Our target was an acetyltransferase, an enzyme of the kind that moves an acetyl group onto a substrate, and its partner was a 71-residue minibinder.

The target's sequence was: MKEPIETDRLLLRELLFSDVDGLFELESNPNVHLFVGNKPVTRIDECRAYVEFIHQQYKDFGTGRWAVILKETNEFLGWSGIKFITNEINNHKDFYEIGYRFIEKHWGKGYATEAGKAFIDYAFNEMKVDALYAYADAGNENSRKILEKLGLRYVNSFEYEGELEVWYELKNPNL

The starting binder's sequence was: SREERAQRREGREVFRQYAPSPEFQRDFQEWLRENRPDVADRVDELPPDEQGALMAEYKRARAMALDQRGI

In silico complex, binder last:
């Protein structure tokens, strides 16, 4: 397992099977899924399958979504991290995506920005990736504001799975 | 054969046990119709190991969909 990353308030670590209760709270909430396909989970075993799927990504690509833990309380807040995308999206293939998804009661506390900044630093300085990308539903204003706070810039819009999406980019300044 | 019919019946019982909720069953059937039309109409008649493989395929596809969009 990779070494955890620490921020002021957060512990960022690879997902564990002990996270499935927190993942279920996260992924079963329809408000969390409003802009990501609107298909929340209905069973906790879907979350176990998700952890298995993510563990395989760590094995295949050396990176993927990590758990975001509040150090003060040891609470699971959600996930964030760097995912390697192998299929073509918006004329990009084989690229690194930054993402995040947080339990609703933890929204509005700056956790996504704090985690995202740490993952950008990790991606650019430890993983040495050339660029990070993100795409979001065009109507997802809160997530777009977070991407802008992280320093990603809007590039264009595109259609993806019948929805209007927006594409963001951040180039590694050290390359 | 009686053996083939018994295997099909056993497979249906295992499948029901493995996918207990009506919502899960409905979503799995919908996914089969869209992604595995070759077997969607007859999944209950397949041997238990084939039903299990289809269920594993569905669970992986579901996990992939959960992971597909980061934000």
């Amino acid at each position: 397992m990779k070494e955890p990353i620490e921020t002021d308030r957060l512990l960022l670590r690879e997902l564990l099977f002990s996270d499935v209760d927190g993942l279920f709270e996260l992924e079963s909430n329809p408000n969390v899924h409003l802009f990501v396909g609107n298909k929340p989970v209905t069973r906790i075993d879907e979350c176990r399958a998700y952890v298995e799927f993510i563990h395989q990504q760590y094995k295949d690509f050396g990176t993927g979504r990590w758990a975001v833990i509040l150090k003060e309380t040891n609470e699971f807040l959600g996930w964030s991290g760097i995912k390697f995308i192998t299929n073509e999206i918006n004329n990009h293939k084989d690229f690194y995506e930054i993402g995040y998804r947080f339990i609703e009661k933890h929204w509005g506390k700056g956790y996504a920005t704090e985690a995202g900044k740490a993952f950008i630093d990790y991606a650019f300085n430890e993983m040495k990736v050339d660029a990070l990308y993100a795409y979001a539903d065009a109507g997802n204003e809160n997530s777009r504001k977070i991407l802008e706070k992280l320093g990603l810039r809007y590039v264009n819009s595109f259609e993806y799975e019948g929805e209007l999406e927006v594409w963001y980019e951040l180039k590694n300044p050290n390359l | 054969s009686r053996e083939e019919r018994a295997q099909r019946r056993e497979g249906r019982e295992v499948f029901r046990q493995y996918a207990p909720s009506p919502e899960f069953q409905r979503d799995f059937q919908e996914w089969l119709r869209e992604n595995r039309p070759d077997v969607a109409d007859r999944v209950d008649e397949l041997p238990p190991d084939e039903q299990g493989a289809l269920m594993a395929e569905y669970k992986r596809a579901r996990a992939m969909a959960l992971d597909q969009r980061g934000i």

The site on the target included a helical face bearing Arg43's neighbors Asp45 and Glu46 and the aromatic Tyr50 and Phe53. Beside it lay strands and loops carrying basic Arg65 and Lys83 and acidic Glu161 and Glu165. The binder met this surface mainly with its third helix and tail. Every structure and outcome here was computed, so these were plausible predictions that no experiment had checked.

We began with arginine 62 to tyrosine and arginine 69 to lysine, and predicted affinity slipped. The binder's Arg62 had formed a salt bridge with the target's Glu46, while its Arg69 had bridged to Glu161 and Glu165. Tyrosine has no charge and lysine lacks arginine's broad hydrogen-bonding head, so either could have mattered. The variant had no reliable placement, and the start remained our working design.

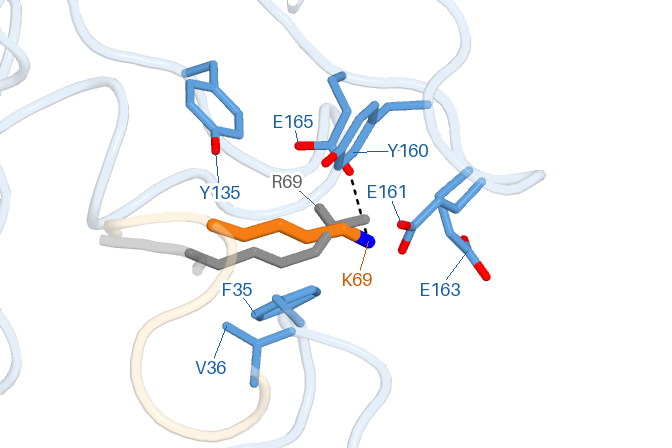
Arginine 69 to lysine near the target's Tyr160, Glu161 and Glu165, with the old side chain gray, the new one orange and the target blue. These views use one predicted model apiece and draw its polar contacts as dashes; the description keeps to bonds found in a majority of the models.

With alanine 63 to glutamate, aspartate 67 to serine and glycine 70 to phenylalanine, modelled binding strength seemed lower than the working design's. The binder's Ala63 had rested against the target's Tyr50 and Phe53, an awkward place for a charge. Its Asp67 had hydrogen-bonded to Tyr50 and Gln57 and paired with Arg65 and Lys83, which serine could hardly reproduce. Its Gly70 had only brushed the target. No clear binding geometry emerged.

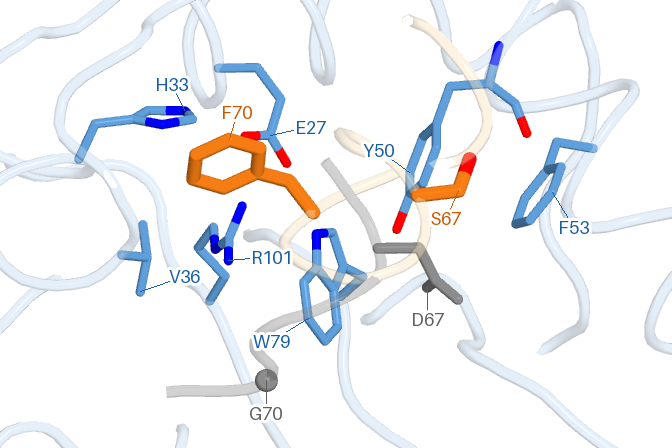
Aspartate 67 to serine and glycine 70 to phenylalanine, superimposed on the earlier complex near the target's Tyr50, Phe53 and Trp79.

Next came aspartate 67 to asparagine and glutamine 68 to arginine, and the predicted grip loosened. Asparagine kept the shape but dropped the charge that suited the target's Arg65 and Lys83. The binder's Gln68 had hydrogen-bonded to the target's Tyr160 and Glu161, perhaps at too close a range for arginine. The variant's position was uncertain.

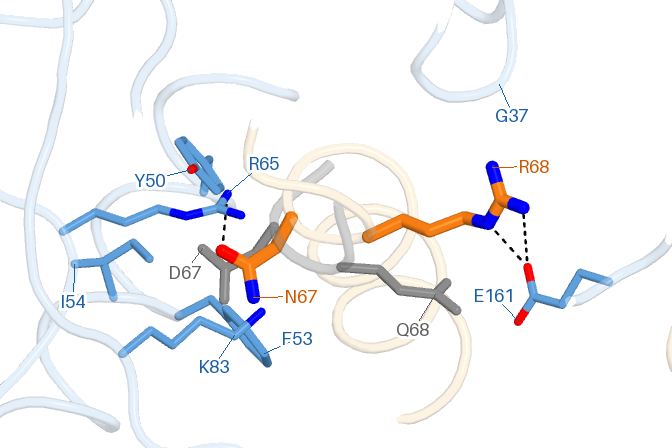
Aspartate 67 to asparagine and glutamine 68 to arginine, with the target's Arg65, Lys83 and Glu161.

Carrying glutamate 23 to tyrosine and arginine 62 to tryptophan, the design was probably a weaker binder. Its Glu23 had merely grazed the target's Thr42, so losing the bridge to Glu46 was the likelier cause, though no dependable complex was available to check.

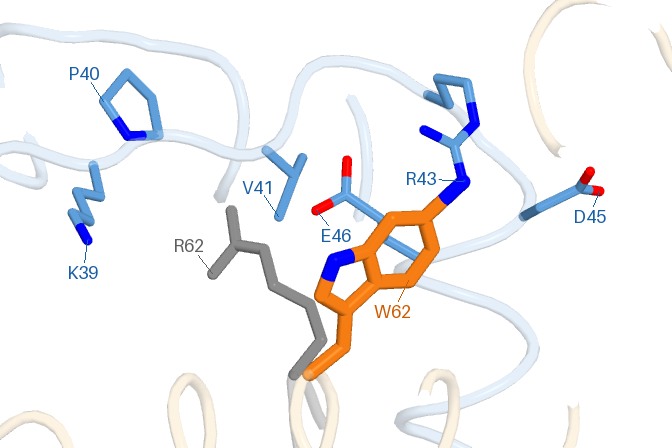
Arginine 62 to tryptophan beside the target's Val41 and Glu46.

When arginine 62 to tyrosine was paired with aspartate 67 to phenylalanine, recognition of the target was predicted to deteriorate. Neutral rings replaced charges that had faced the target's Glu46, Arg65 and Lys83, presumably leaving these unpaired. The binder found no settled position.

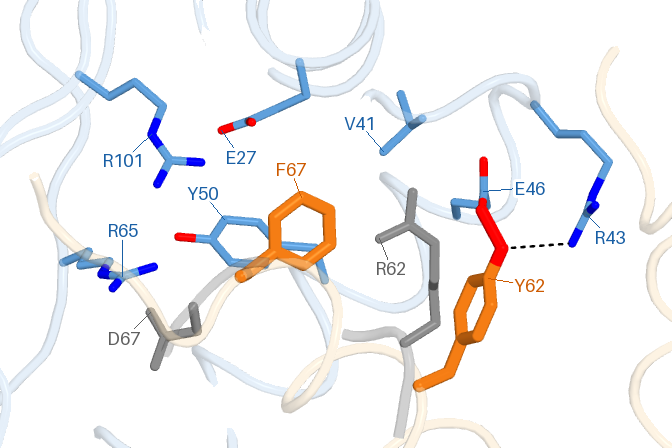
Arginine 62 to tyrosine and aspartate 67 to phenylalanine, with the target's Glu46, Tyr50 and Arg65.

For glutamine 7 to arginine and phenylalanine 24 to leucine, the computed verdict on binding was highly favorable. Position 7, in the first helix, made no lasting contact before or after, and Leu24, in the second, lay against the target's Arg43 as phenylalanine had. The differences appeared elsewhere. The target's Arg43 gained a salt bridge from the binder's Asp27 and a hydrogen bond from its Tyr58. The binder's Arg62 packed against Glu46, although its Arg69 lost the bridge to Glu161. Better engagement of Arg43 may have explained the gain, and this became the working design.

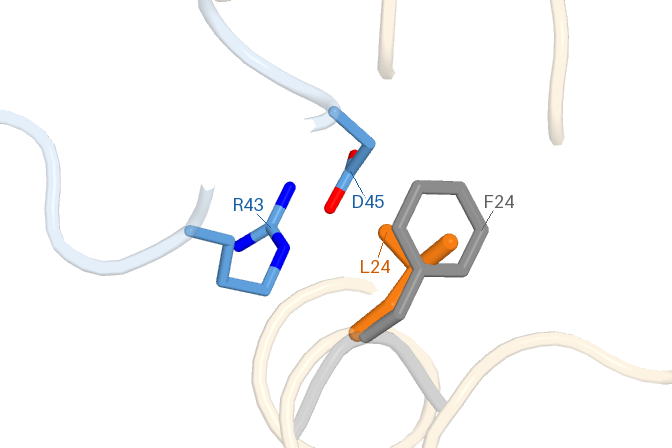
Phenylalanine 24 to leucine near the target's Arg43 and Asp45, with the two binders superimposed.

Where we made glutamate 3 to alanine, serine 21 to aspartate and leucine 24 to phenylalanine, predicted affinity climbed. Position 3 stayed clear of the target, and the restored Phe24 only skimmed Arg43 and Asp45, so leucine had not been essential. The binder's loop residue 21, once brushing Arg43, now put a negative charge near the target's Asp45, which should repel it. The binder's Tyr18 gained packing on Asp45 and its Arg69 on Tyr160, while its Gly70 lost a backbone hydrogen bond to Arg101. These mixed changes offered no clear explanation. All three substitutions entered the working design.

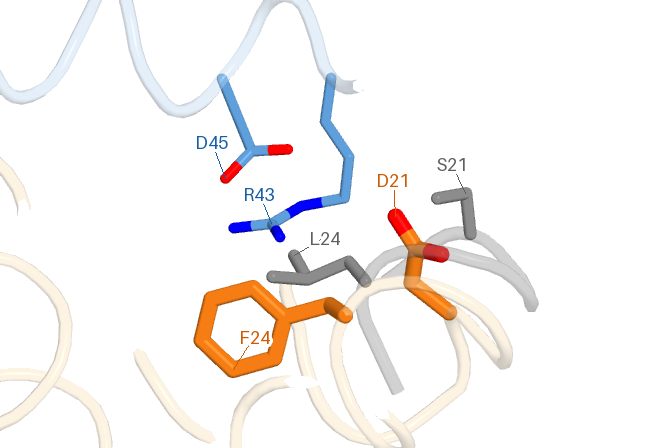
Leucine 24 to phenylalanine and serine 21 to aspartate, with the target's Arg43 and Asp45.

With alanine 63 to serine, aspartate 67 to alanine and arginine 69 to leucine, modelled binding strength seemed far lower. A hydroxyl replaced a methyl hydrogen facing the target's Ala49 and Phe53, and the charges serving its Arg65, Lys83, Glu161 and Glu165 vanished. Plausibly for those reasons, the binder could not be placed with confidence.

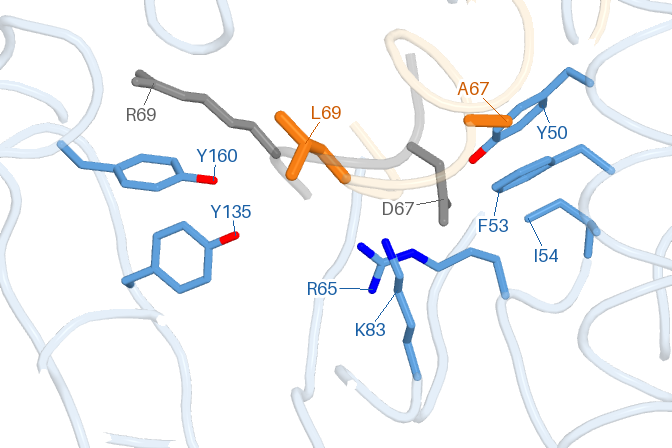
Aspartate 67 to alanine and arginine 69 to leucine, superimposed on the earlier complex near the target's Arg65, Lys83 and Tyr160.

After glutamate 23 to glutamine and leucine 66 to alanine, the predicted grip loosened sharply. The binder's Glu23 was peripheral, but its Leu66 had nestled against the target's Val41 and Tyr50. Alanine probably left that hydrophobic space unfilled, though the resulting geometry was unresolved.

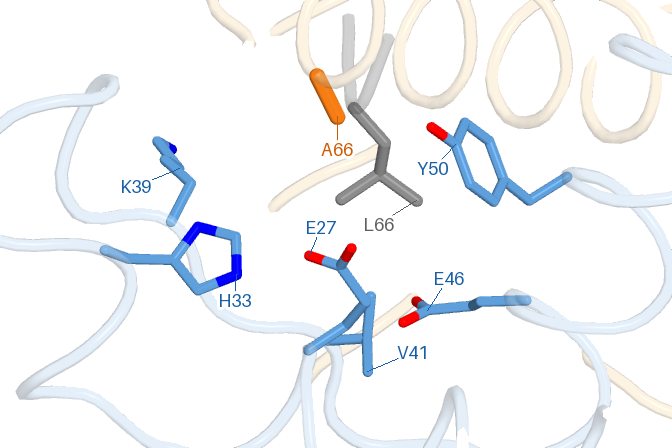
Leucine 66 to alanine beside the target's Val41 and Tyr50.

Carrying alanine 63 to glutamine and arginine 69 to tryptophan, the design was probably a much weaker binder. Glutamine may have crowded the target's Ala49 and Phe53, and tryptophan could form no salt bridge to Glu161 or Glu165. No trustworthy arrangement emerged.

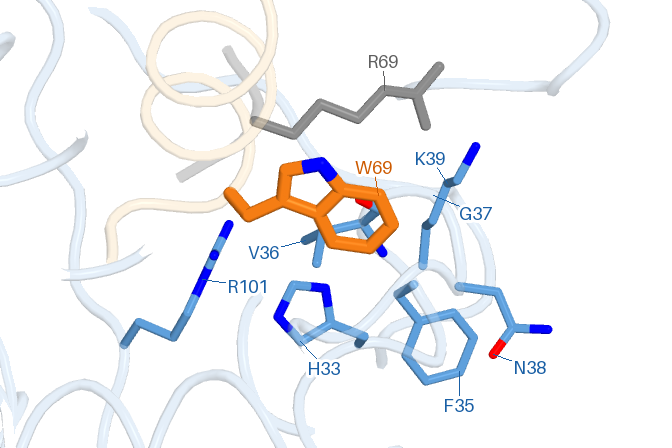
Arginine 69 to tryptophan, superimposed on the earlier complex near the target's Phe35, Val36 and Arg101.

With leucine 66 to arginine and isoleucine 71 to aspartate, recognition was expected to deteriorate badly. The binder's terminal Ile71 had packed among the target's Gly99, Tyr100, Ala136 and Leu147. That pocket and the Val41–Tyr50 patch were both being offered a charge, which is costly to bury, and the binder's placement became uncertain.

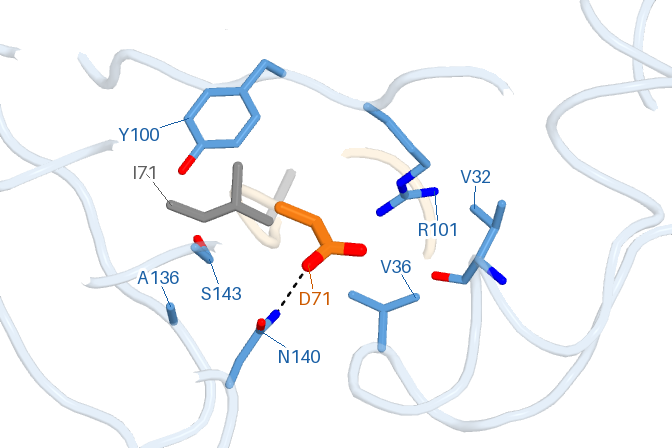
Isoleucine 71 to aspartate near the target's Tyr100, Ala136 and Ser143.

For alanine 63 to glycine and arginine 69 to aspartate, the computed verdict was strongly unfavorable. Glycine removed the methyl touching the target's Phe53 and tends to weaken helices, while aspartate brought a like charge toward Glu161 and Glu165. Either might explain why no convincing complex formed.

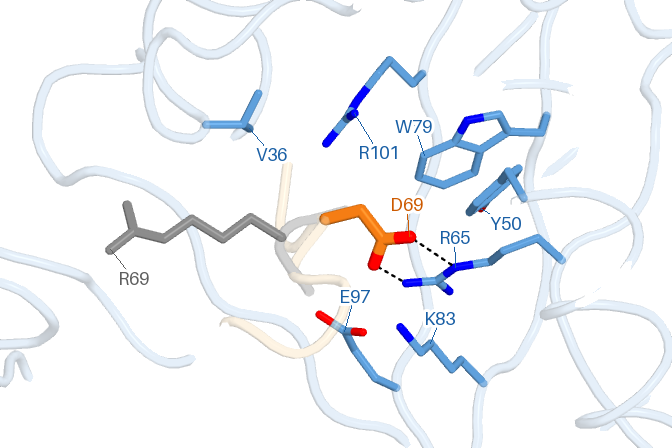
Arginine 69 to aspartate, with the target's Val36, Arg65 and Arg101.

Where we made phenylalanine 24 to tryptophan and arginine 69 to glutamate, predicted affinity fell steeply. The binder's Trp24 packed on the target's Arg43, which gained a bridge from the binder's Asp21 but lost its bonds to Asp27 and Tyr58. The binder's Glu69 kept contact with Val36 and found a salt bridge to Arg101, yet gave up Tyr160, Glu161 and Glu165. The new pairings apparently did not repay those losses.

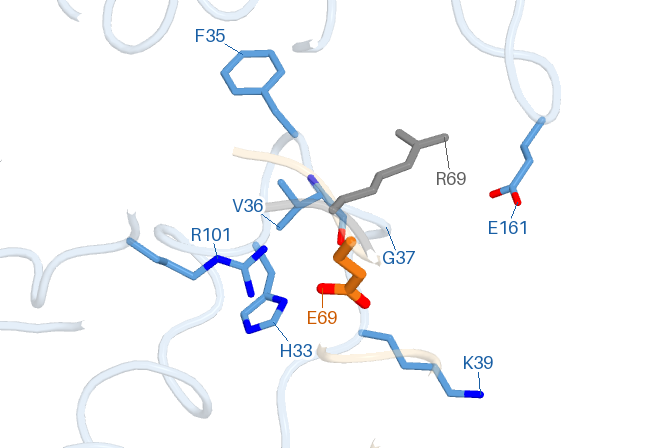
Arginine 69 to glutamate, with the target's Val36, Arg101 and Glu161.

With glutamate 23 to alanine and leucine 66 to aspartate, modelled binding strength seemed far lower, and the binder had no well-defined position. Position 23 had little contact to lose, whereas aspartate put a short, charged group against the target's Val41 and Tyr50. This again suggested that the patch needed a sizeable hydrophobic partner.

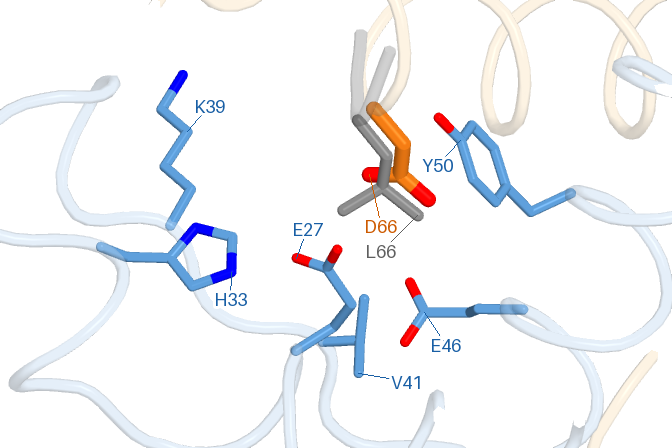
Leucine 66 to aspartate near the target's Val41, Glu46 and Tyr50.

After glutamate 23 to aspartate and aspartate 27 to alanine, the predicted grip loosened greatly. Position 23 stayed marginal, but Ala27 lost the salt bridge to the target's Arg43. The binder's Tyr58 also let go of Arg43, and its Arg62 stopped packing on Glu46. Asp27 therefore seemed to support a small network, although it was never changed alone.

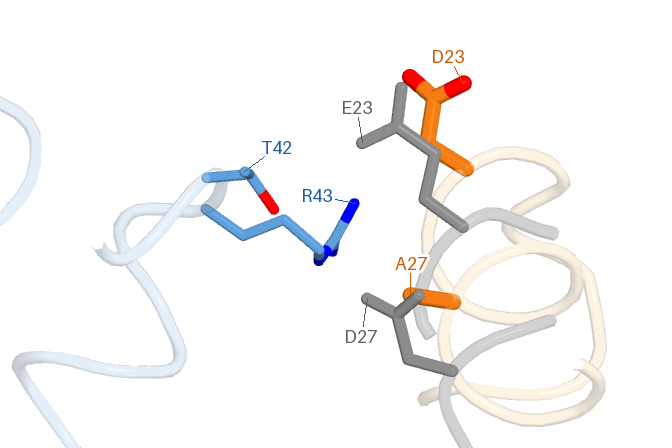
Aspartate 27 to alanine and glutamate 23 to aspartate, with the target's Thr42 and Arg43.

Carrying aspartate 44 to arginine and lysine 59 to glutamine, the design was probably a stronger binder. The binder's loop position 44 had no steady contact either way. Its Lys59 had grazed the target's Ala49 and Glu52, and Gln59 just as lightly touched Asp45 and Ala49. The contacts did not account for the gain. Both substitutions joined the working design.

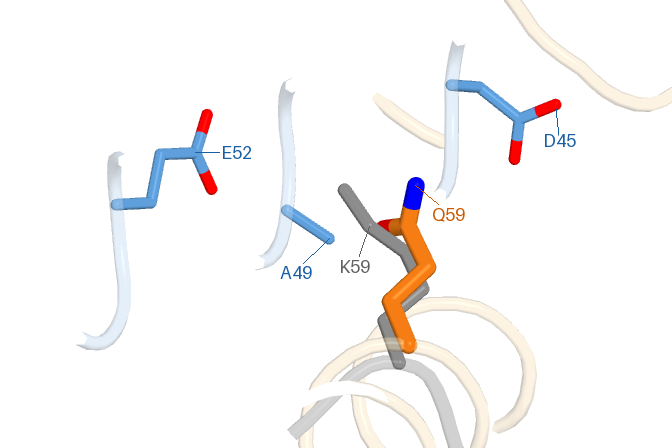
Lysine 59 to glutamine near the target's Asp45, Ala49 and Glu52.

With alanine 63 to leucine, aspartate 67 to asparagine and arginine 69 to phenylalanine, recognition was predicted to deteriorate markedly. The binder's Leu63 added packing on the target's Tyr50, and its Phe69 on Tyr135. But Asn67 lost the bridges to Arg65 and Lys83 and the hydrogen bonds to Tyr50 and Gln57, and Phe69 lost the bridges to Glu161 and Glu165. Extra packing seemed a poor substitute for paired charges.

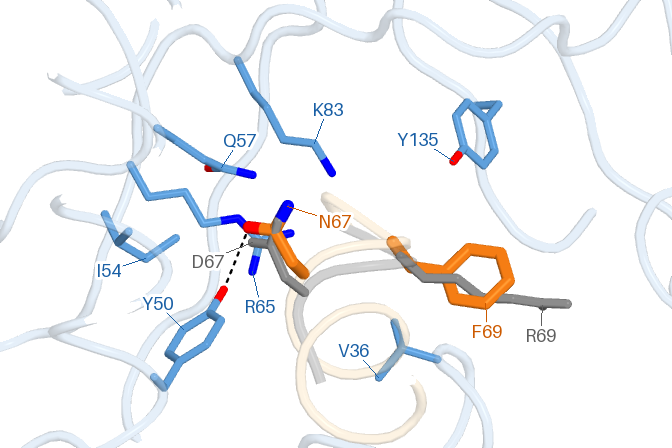
Arginine 69 to phenylalanine and aspartate 67 to asparagine, with the target's Tyr50, Arg65, Lys83 and Tyr135.

The best design overall thus carried glutamate 3 to alanine, glutamine 7 to arginine, serine 21 to aspartate, aspartate 44 to arginine and lysine 59 to glutamine. It had a confidently modelled interface and was predicted to bind far better than the start.

Its sequence was: SRAERARRREGREVFRQYAPDPEFQRDFQEWLRENRPDVADRVRELPPDEQGALMAEYQRARAMALDQRGI

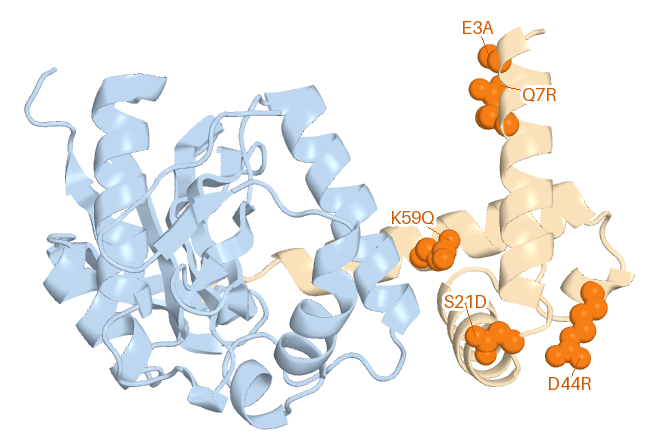
The final complex, with the target pale blue, the binder pale orange and the side chains that differ from the start as orange spheres.

So what did this target want? The predictions favored an acid at binder position 67 for the target's Arg65 and Lys83, arginine at 69 for Glu161 and Glu165, and arginine at 62 for Glu46. They favored Asp27 and Tyr58 holding the target's Arg43, and Gln68 bonding to Tyr160 and Glu161. Among the binder's hydrophobic residues, they favored a small Ala63 against Phe53, Leu66 against Val41 and Tyr50, and Ile71 in the pocket by Tyr100 and Leu147.

They argued against neutralizing or reversing those charges, trading them for aromatic rings, or putting charge into the hydrophobic patches. Because substitutions always came in groups, each preference remained an inference. The predicted gains came from changes at the rim of the interface or away from it, with the central residues left intact.